Client: The target is a nucleotidase from Peptostreptococcus, possibly just one domain of it. What site does the binder use?

Consultant: It covers helix and loop surfaces, with exposed backbone, a few nonpolar side chains and charges of both signs.

Client: The target sequence is: MNQIKCVCIDIDGTLTDPYFFIPILNEITGKNLTKDDYTSINWLDTYGPDYSEMYKTFDDEYSYVYKTSTIVEGAKNVIENLKARGIEIHYVTARSKSIHDITAQWIADQGLDPNRVHSLGGNHGKVEAAKELGCDVFIEDDPNNAKNLAEAGYKVILMDTNYNKGVSGNNITRVNGWDQVKDIIIN

The starting design, a 67-residue minibinder, is: NEADEARARALQARIDSLDGQMGAVNKVMDVLGQDVPDLKAQWKGLNSEYYDTQAELVRLRRKMAAQ

A model of the two together, with the target as the first chain:
Amino acid sequence: MNQIKCVCIDIDGTLTDPYFFIPILNEITGKNLTKDDYTSINWLDTYGPDYSEMYKTFDDEYSYVYKTSTIVEGAKNVIENLKARGIEIHYVTARSKSIHDITAQWIADQGLDPNRVHSLGGNHGKVEAAKELGCDVFIEDDPNNAKNLAEAGYKVILMDTNYNKGVSGNNITRVNGWDQVKDIIIN
Amino acid sequence: NEADEARARALQARIDSLDGQMGAVNKVMDVLGQDVPDLKAQWKGLNSEYYDTQAELVRLRRKMAAQ
């Protein structure tokens, strides 16, 4: 493998707890789902189709939820280690462009560089973002993004979750945590 | 049944088309480097139809699974 110079990192479910949304979605829908029930990343599958008006506007109407998201154990330390080795880091998120400032502020609050945040406003565009940024490795949790990136020839590190168990491929390396991410990229 | 399966495939094809159109609109706005009110409105309409079509597909698939 050629030397890794640029790593693209998804935010929701990769830097943050993949099940972070369960409490707020339970409150909104009146359901009592657990992470064992969260077997599709598509909320229409998991919480059902009756809340589509809420899904359509979630980023705008529930933007405060993103301020409270928790960074995953080990992520900051690994990212700083990669940066210390001269690796460029970009945060590439499907979150709405309208909440970019909230996202960038959250990144800054973690001690990470808010100028490296790219808000795509949807999952369509991850492959193009990888191309434009010169991505060598893309770290993801979304099963469809991982498949699309891998099919386009990008190396993907896939965070193991209940909703991506069926995803595999030659360019996809499944990990259980950020300690394994460091080992793949550096060692 | 075959009719339900054909409808599910049509709904999935529409979802894929809407996703592509939303991406294309976002790309134009990124290239222009500015907000374009007509394109933002177009994106919102596509997004609304995307979720409505997804909801229809989920309901159809649940109906099929119950048969």

How do they meet?

Consultant: Binder helix 1 lies by target K97, the L120 to H124 loop, E128 and E132. Helix 2 covers target L44, D45, P49, D50, Y55 and K56. Every structure and binding outcome here is a computed prediction, not a measurement. Each candidate is compared with the template, the best design so far.

Client: What does V58A do in helix 2?

Consultant: It is predicted to be damaging. Valine packs against target L44 and P49. Alanine still touches both, plus D45, but binder Y51 and Q54 lose L44, and binder R59 loses its salt bridge to target D50. Although binder R61 gains one with target D45, the smaller side chain seems to support this patch less well.

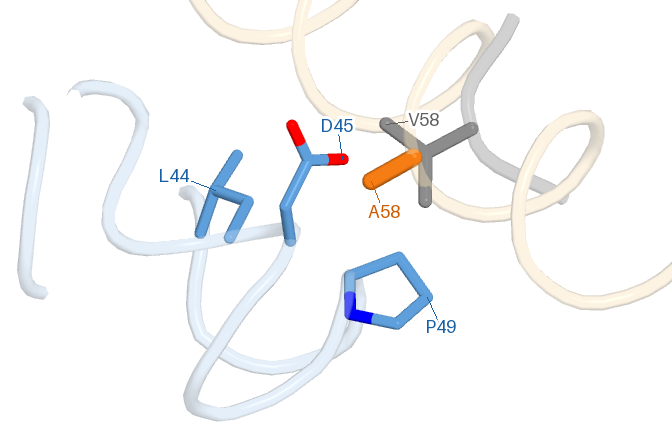
V58A beside target L44, D45 and P49, with the old side chain gray, the new one orange and target residues blue. The close-ups each come from a single predicted structure, whose polar contacts are dashed; only those that persist from model to model count as bonds in the text.

Client: And D16N, in helix 1?

Consultant: That mutation is predicted to be tolerated. Neither aspartate nor asparagine keeps a steady contact with the target, so the charge here appears to matter little.

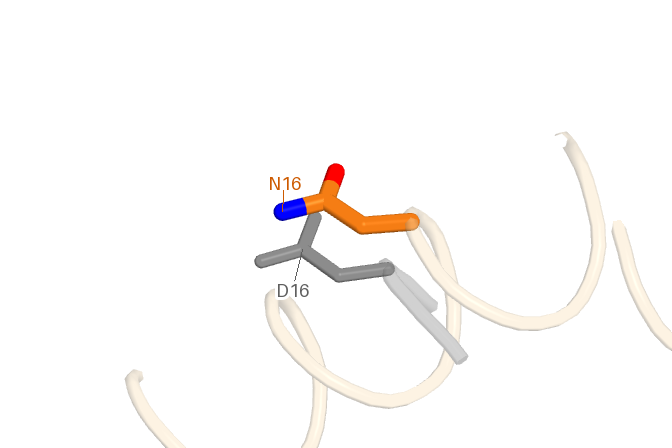
D16N, with no target residue close enough to be drawn.

Client: What about K27R, also in helix 1?

Consultant: Predicted binding is about unchanged, so the template keeps lysine. It forms salt bridges with target E128 and E132, whereas arginine only grazes H124 and E128. The contacts don't explain why that loss costs so little, though arginine does keep a positive charge near the glutamates.

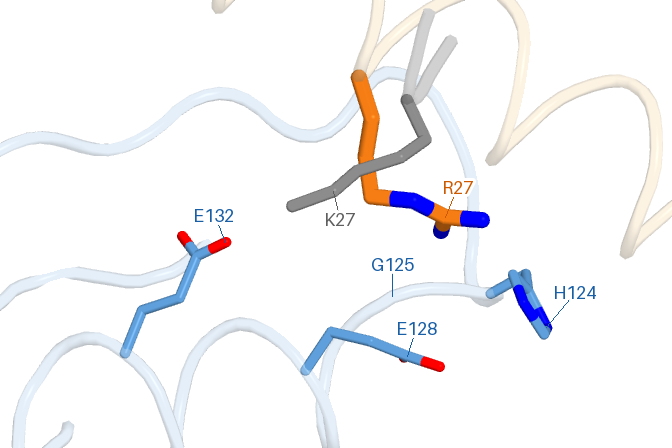
K27R with target H124, G125, E128 and E132.

Client: How does R59H fare in helix 2?

Consultant: Predicted binding is weaker. Arginine packs on target P49 and pairs with D50. Histidine, shorter and mostly neutral, keeps the packing but loses the salt bridge, a likely cause. Binder A55 also leaves target P49, and binder K27 loses its bridge to target E128.

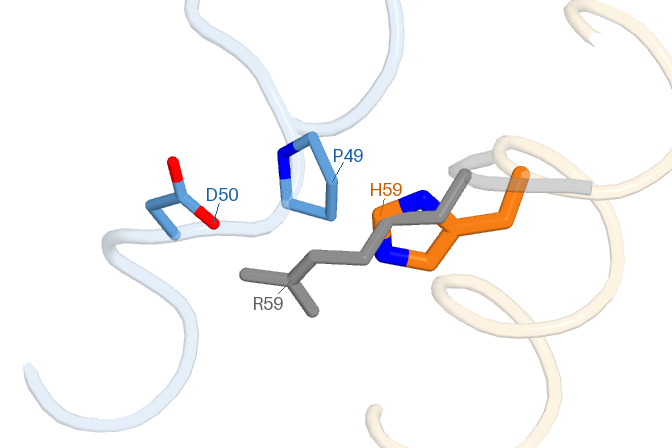
R59H with target P49 and D50.

Client: Suppose K27R is combined with R59K?

Consultant: The candidate scores below the template. Binder R27 only brushes target E128 and E132. Binder K59 rests on target P49 without bridging to D50, and binder R62 loses its hydrogen bond to the target D45 backbone. Since K27R alone is tolerated, R59K is the likelier cause, suggesting that position 59 needs arginine's reach as well as its charge.

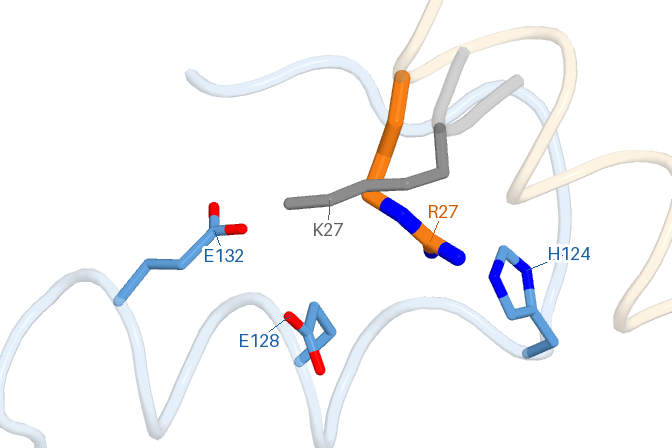
K27R with target H124, E128 and E132.

Client: What happens with R59A?

Consultant: It is predicted to be severely damaging. Alanine cannot pair with target D50 and hardly reaches P49, while binder Y51 loses target L44. Histidine and lysine at least keep the proline packing, so the larger drop suggests that both parts of arginine's job count.

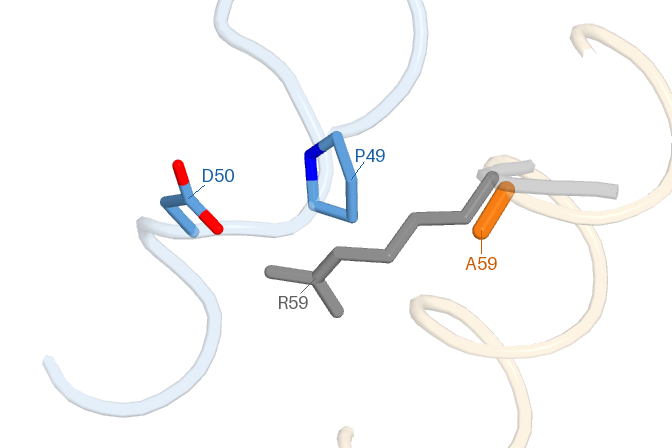
R59A with target P49 and D50.

Client: Back in helix 1, what about G23K?

Consultant: This scores far below the template. Glycine makes only glancing contact with target H124. Lysine packs against it, while binder N47 loses its hydrogen bond to the target K56 backbone. A long side chain here may shift how the binder sits, though the contacts don't account for so large a drop.

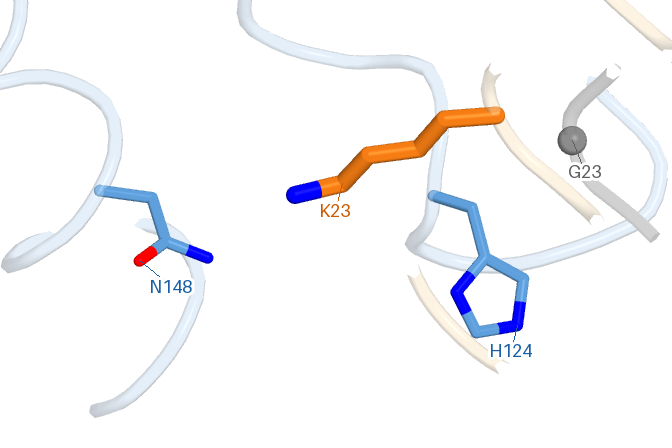
G23K with target H124 and N148.

Client: And its neighbor, with M22R?

Consultant: M22R is predicted to be advantageous and enters the template. Methionine has no steady target contact, and arginine only skims target G121 and G122. However, binder D19 now packs on target G122 and N123 and hydrogen bonds to the N123 backbone. A like-charge encounter between binder D52 and target E53 also disappears. The benefit may come indirectly, from better seating against the loop.

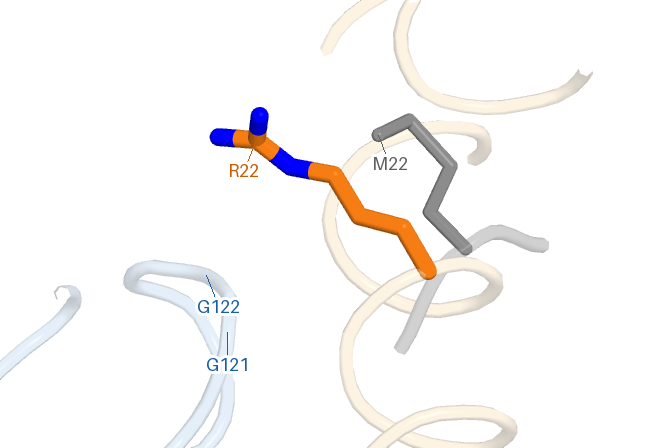
M22R with target G121 and G122.

Client: What if R22M is paired with R62Q in helix 2?

Consultant: Predicted binding is weaker, so both arginines stay. Binder M22 grazes only target G121, and Q62 only P49, where R62 also brushes L44, D45 and G48. Binder D19 loses its packing on target N123, binder N26 loses hydrogen bonds to the target K97 and S119 backbone, and binder D52 again nears target E53. This fits undoing M22R, but R62Q may contribute.

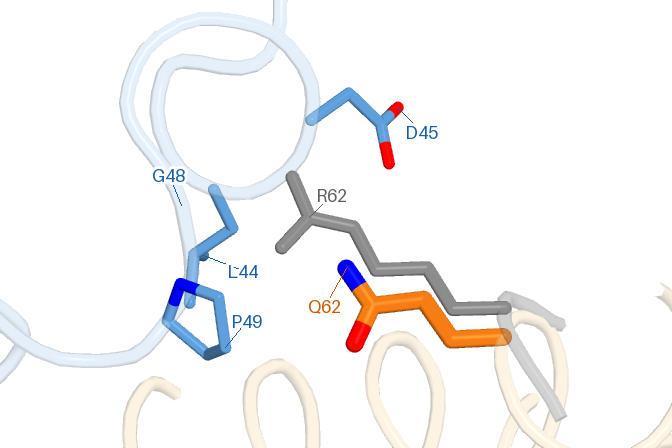
R62Q with target L44, D45, G48 and P49.

Client: How about W43F with Y51V, both in helix 2?

Consultant: The pair scores above the template and is carried forward. Binder F43 keeps tryptophan's packing on target S96 and adds G121. Binder V51 keeps tyrosine's contacts with target Y55 and K56 and trades L44 for S52, while binder M29 loses target K97. Smaller nonpolar groups may let the helix settle closer, but neither mutation can be credited separately.

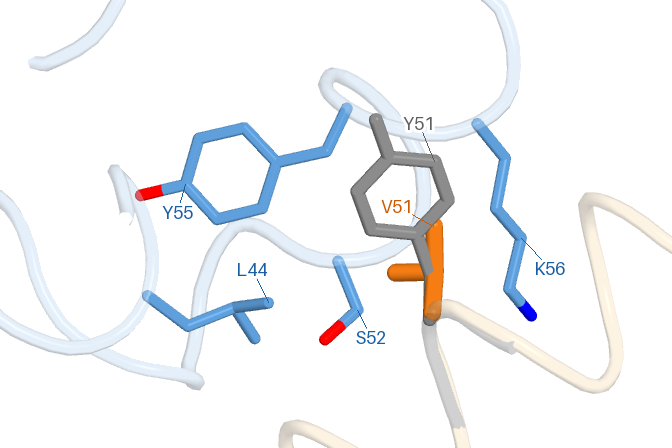
Y51V with target L44, S52, Y55 and K56.

Client: What does N26Q do in helix 1?

Consultant: Predicted binding is much weaker. Asparagine hydrogen bonds to the backbone of target K97, S119 and L120 and packs on K97, L120 and G121. Glutamine retains only the S119 bond and K97 packing. Binder F43 also loses target G121, and V51 loses target Y55. Backbone hydrogen bonds demand precise geometry, and an extra methylene probably pushes the amide out of register.

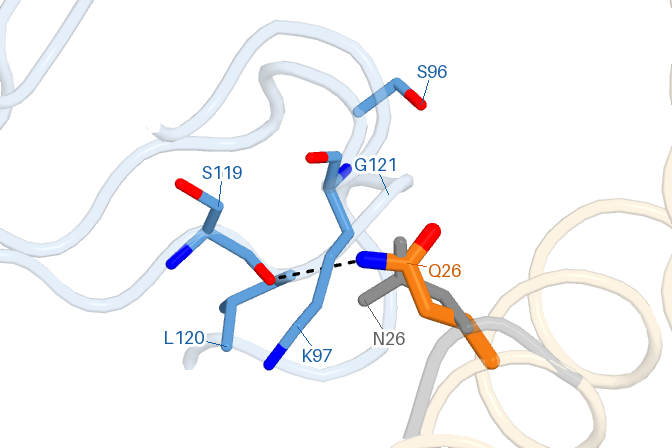
N26Q with target S96, K97, S119, L120 and G121.

Client: And D30V, a turn further along?

Consultant: It is predicted to be advantageous and joins the template. Aspartate packs on target K97 and forms a salt bridge with it, whereas valine only packs. Binder M29 regains that lysine as N26 stops packing on it, and D35 in the binder's loop takes over the salt bridge. Plausibly, nonpolar residues suit the lysine's hydrocarbon stem while an acid meets its tip.

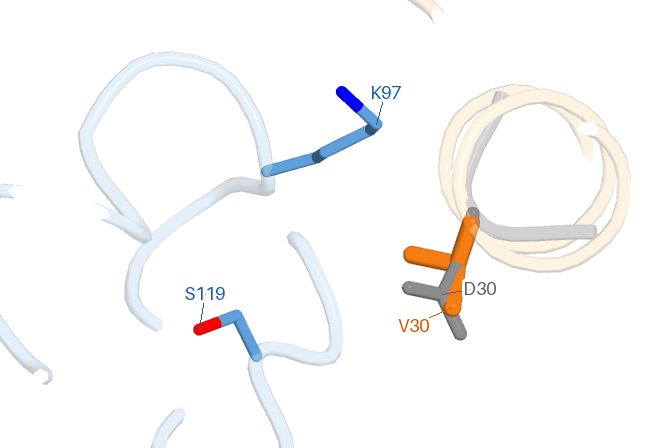
D30V with target K97 and S119.

Client: What about R22H together with N26E?

Consultant: That candidate scores far below the template. Binder H22 grazes only target G121, where arginine also brushes G122 and N123. Binder E26 packs on target K97 and bonds to its backbone but loses S119, L120 and G121. Binder D19 loses its packing on target N123, and K27 its bridges to target E128 and E132. Glutamate is longer than asparagine and lacks its donor group, which could explain the drop, but R22H may share the blame.

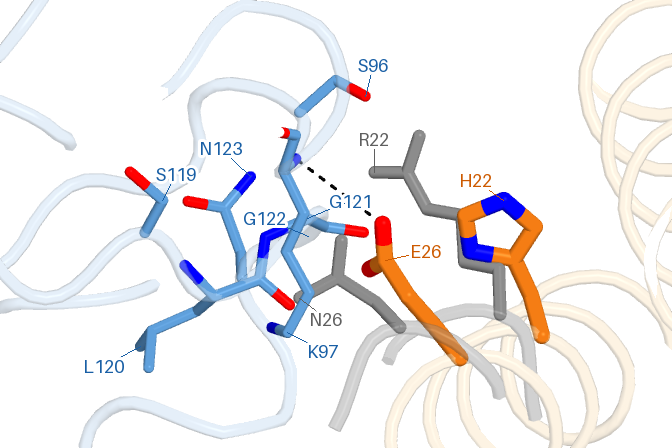
N26E and R22H with target S96, K97, S119, L120, G121, G122 and N123.

Client: How does R62E fare?

Consultant: The charge reversal is predicted to be tolerated, and the template stays as it is. Arginine hydrogen bonds to the target D45 backbone, while glutamate just skims P49. Binder N47 gains a bond to the target K56 backbone and Q54 packs on target L44, perhaps compensating.

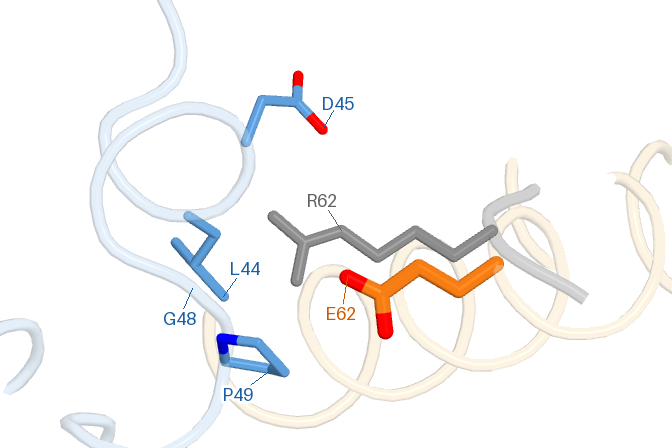
R62E with target L44, D45, G48 and P49.

Client: And K27E with D35Q?

Consultant: Together they are predicted to be severely damaging. In the template, binder K27 bridges to target E128 and E132, and binder D35 to target K97. The candidate has no reliably modeled placement, so its contacts are unknown. Putting an acid beside acids while neutralizing the lysine's partner is a plausible cause, though the effects cannot be separated.

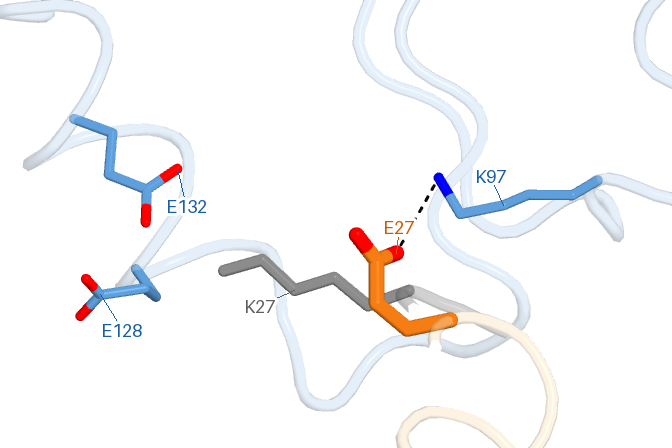
K27E with target K97, E128 and E132.

Client: Which design comes out best overall?

Consultant: The one carrying M22R, D30V, W43F and Y51V. Its predicted binding is far stronger than the starting design's, and its interface is modeled with confidence.

Its sequence is: NEADEARARALQARIDSLDGQRGAVNKVMVVLGQDVPDLKAQFKGLNSEYVDTQAELVRLRRKMAAQ

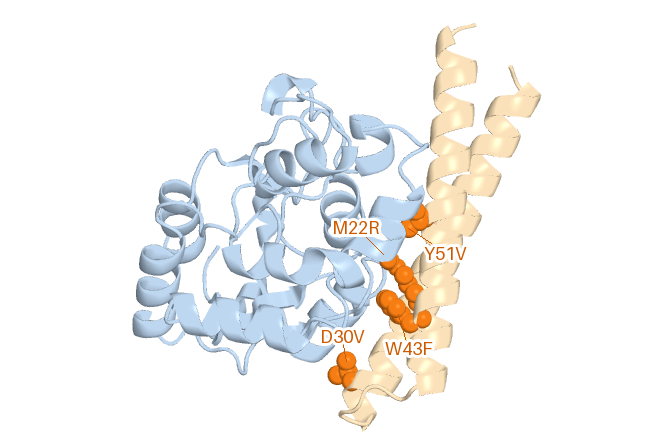
The final complex, with the target pale blue, the binder pale orange and side chains that differ from the start as orange spheres.

Client: So what does this target want from a binder?

Consultant: In helix 1, the predictions favor a short amide, N26, against the target backbone at K97, S119 and L120, with binder D19 and R22 by the target's G121 to H124 loop. They favor nonpolar M29 and V30 along target K97, an acid at binder position 35 for its charge, and a positive side chain at position 27 facing target E128 and E132.

In helix 2, they favor R59 for target P49 and D50, and V58 over alanine against target L44 and P49. Binder F43 and V51 are favored as a pair, while S48 and D52 supply polar contacts to target K56. Binder positions 16 and 62 look more forgiving.

The predictions argue against replacing binder R59, lengthening N26, putting lysine at position 23, or making position 27 acidic while removing the acid at 35.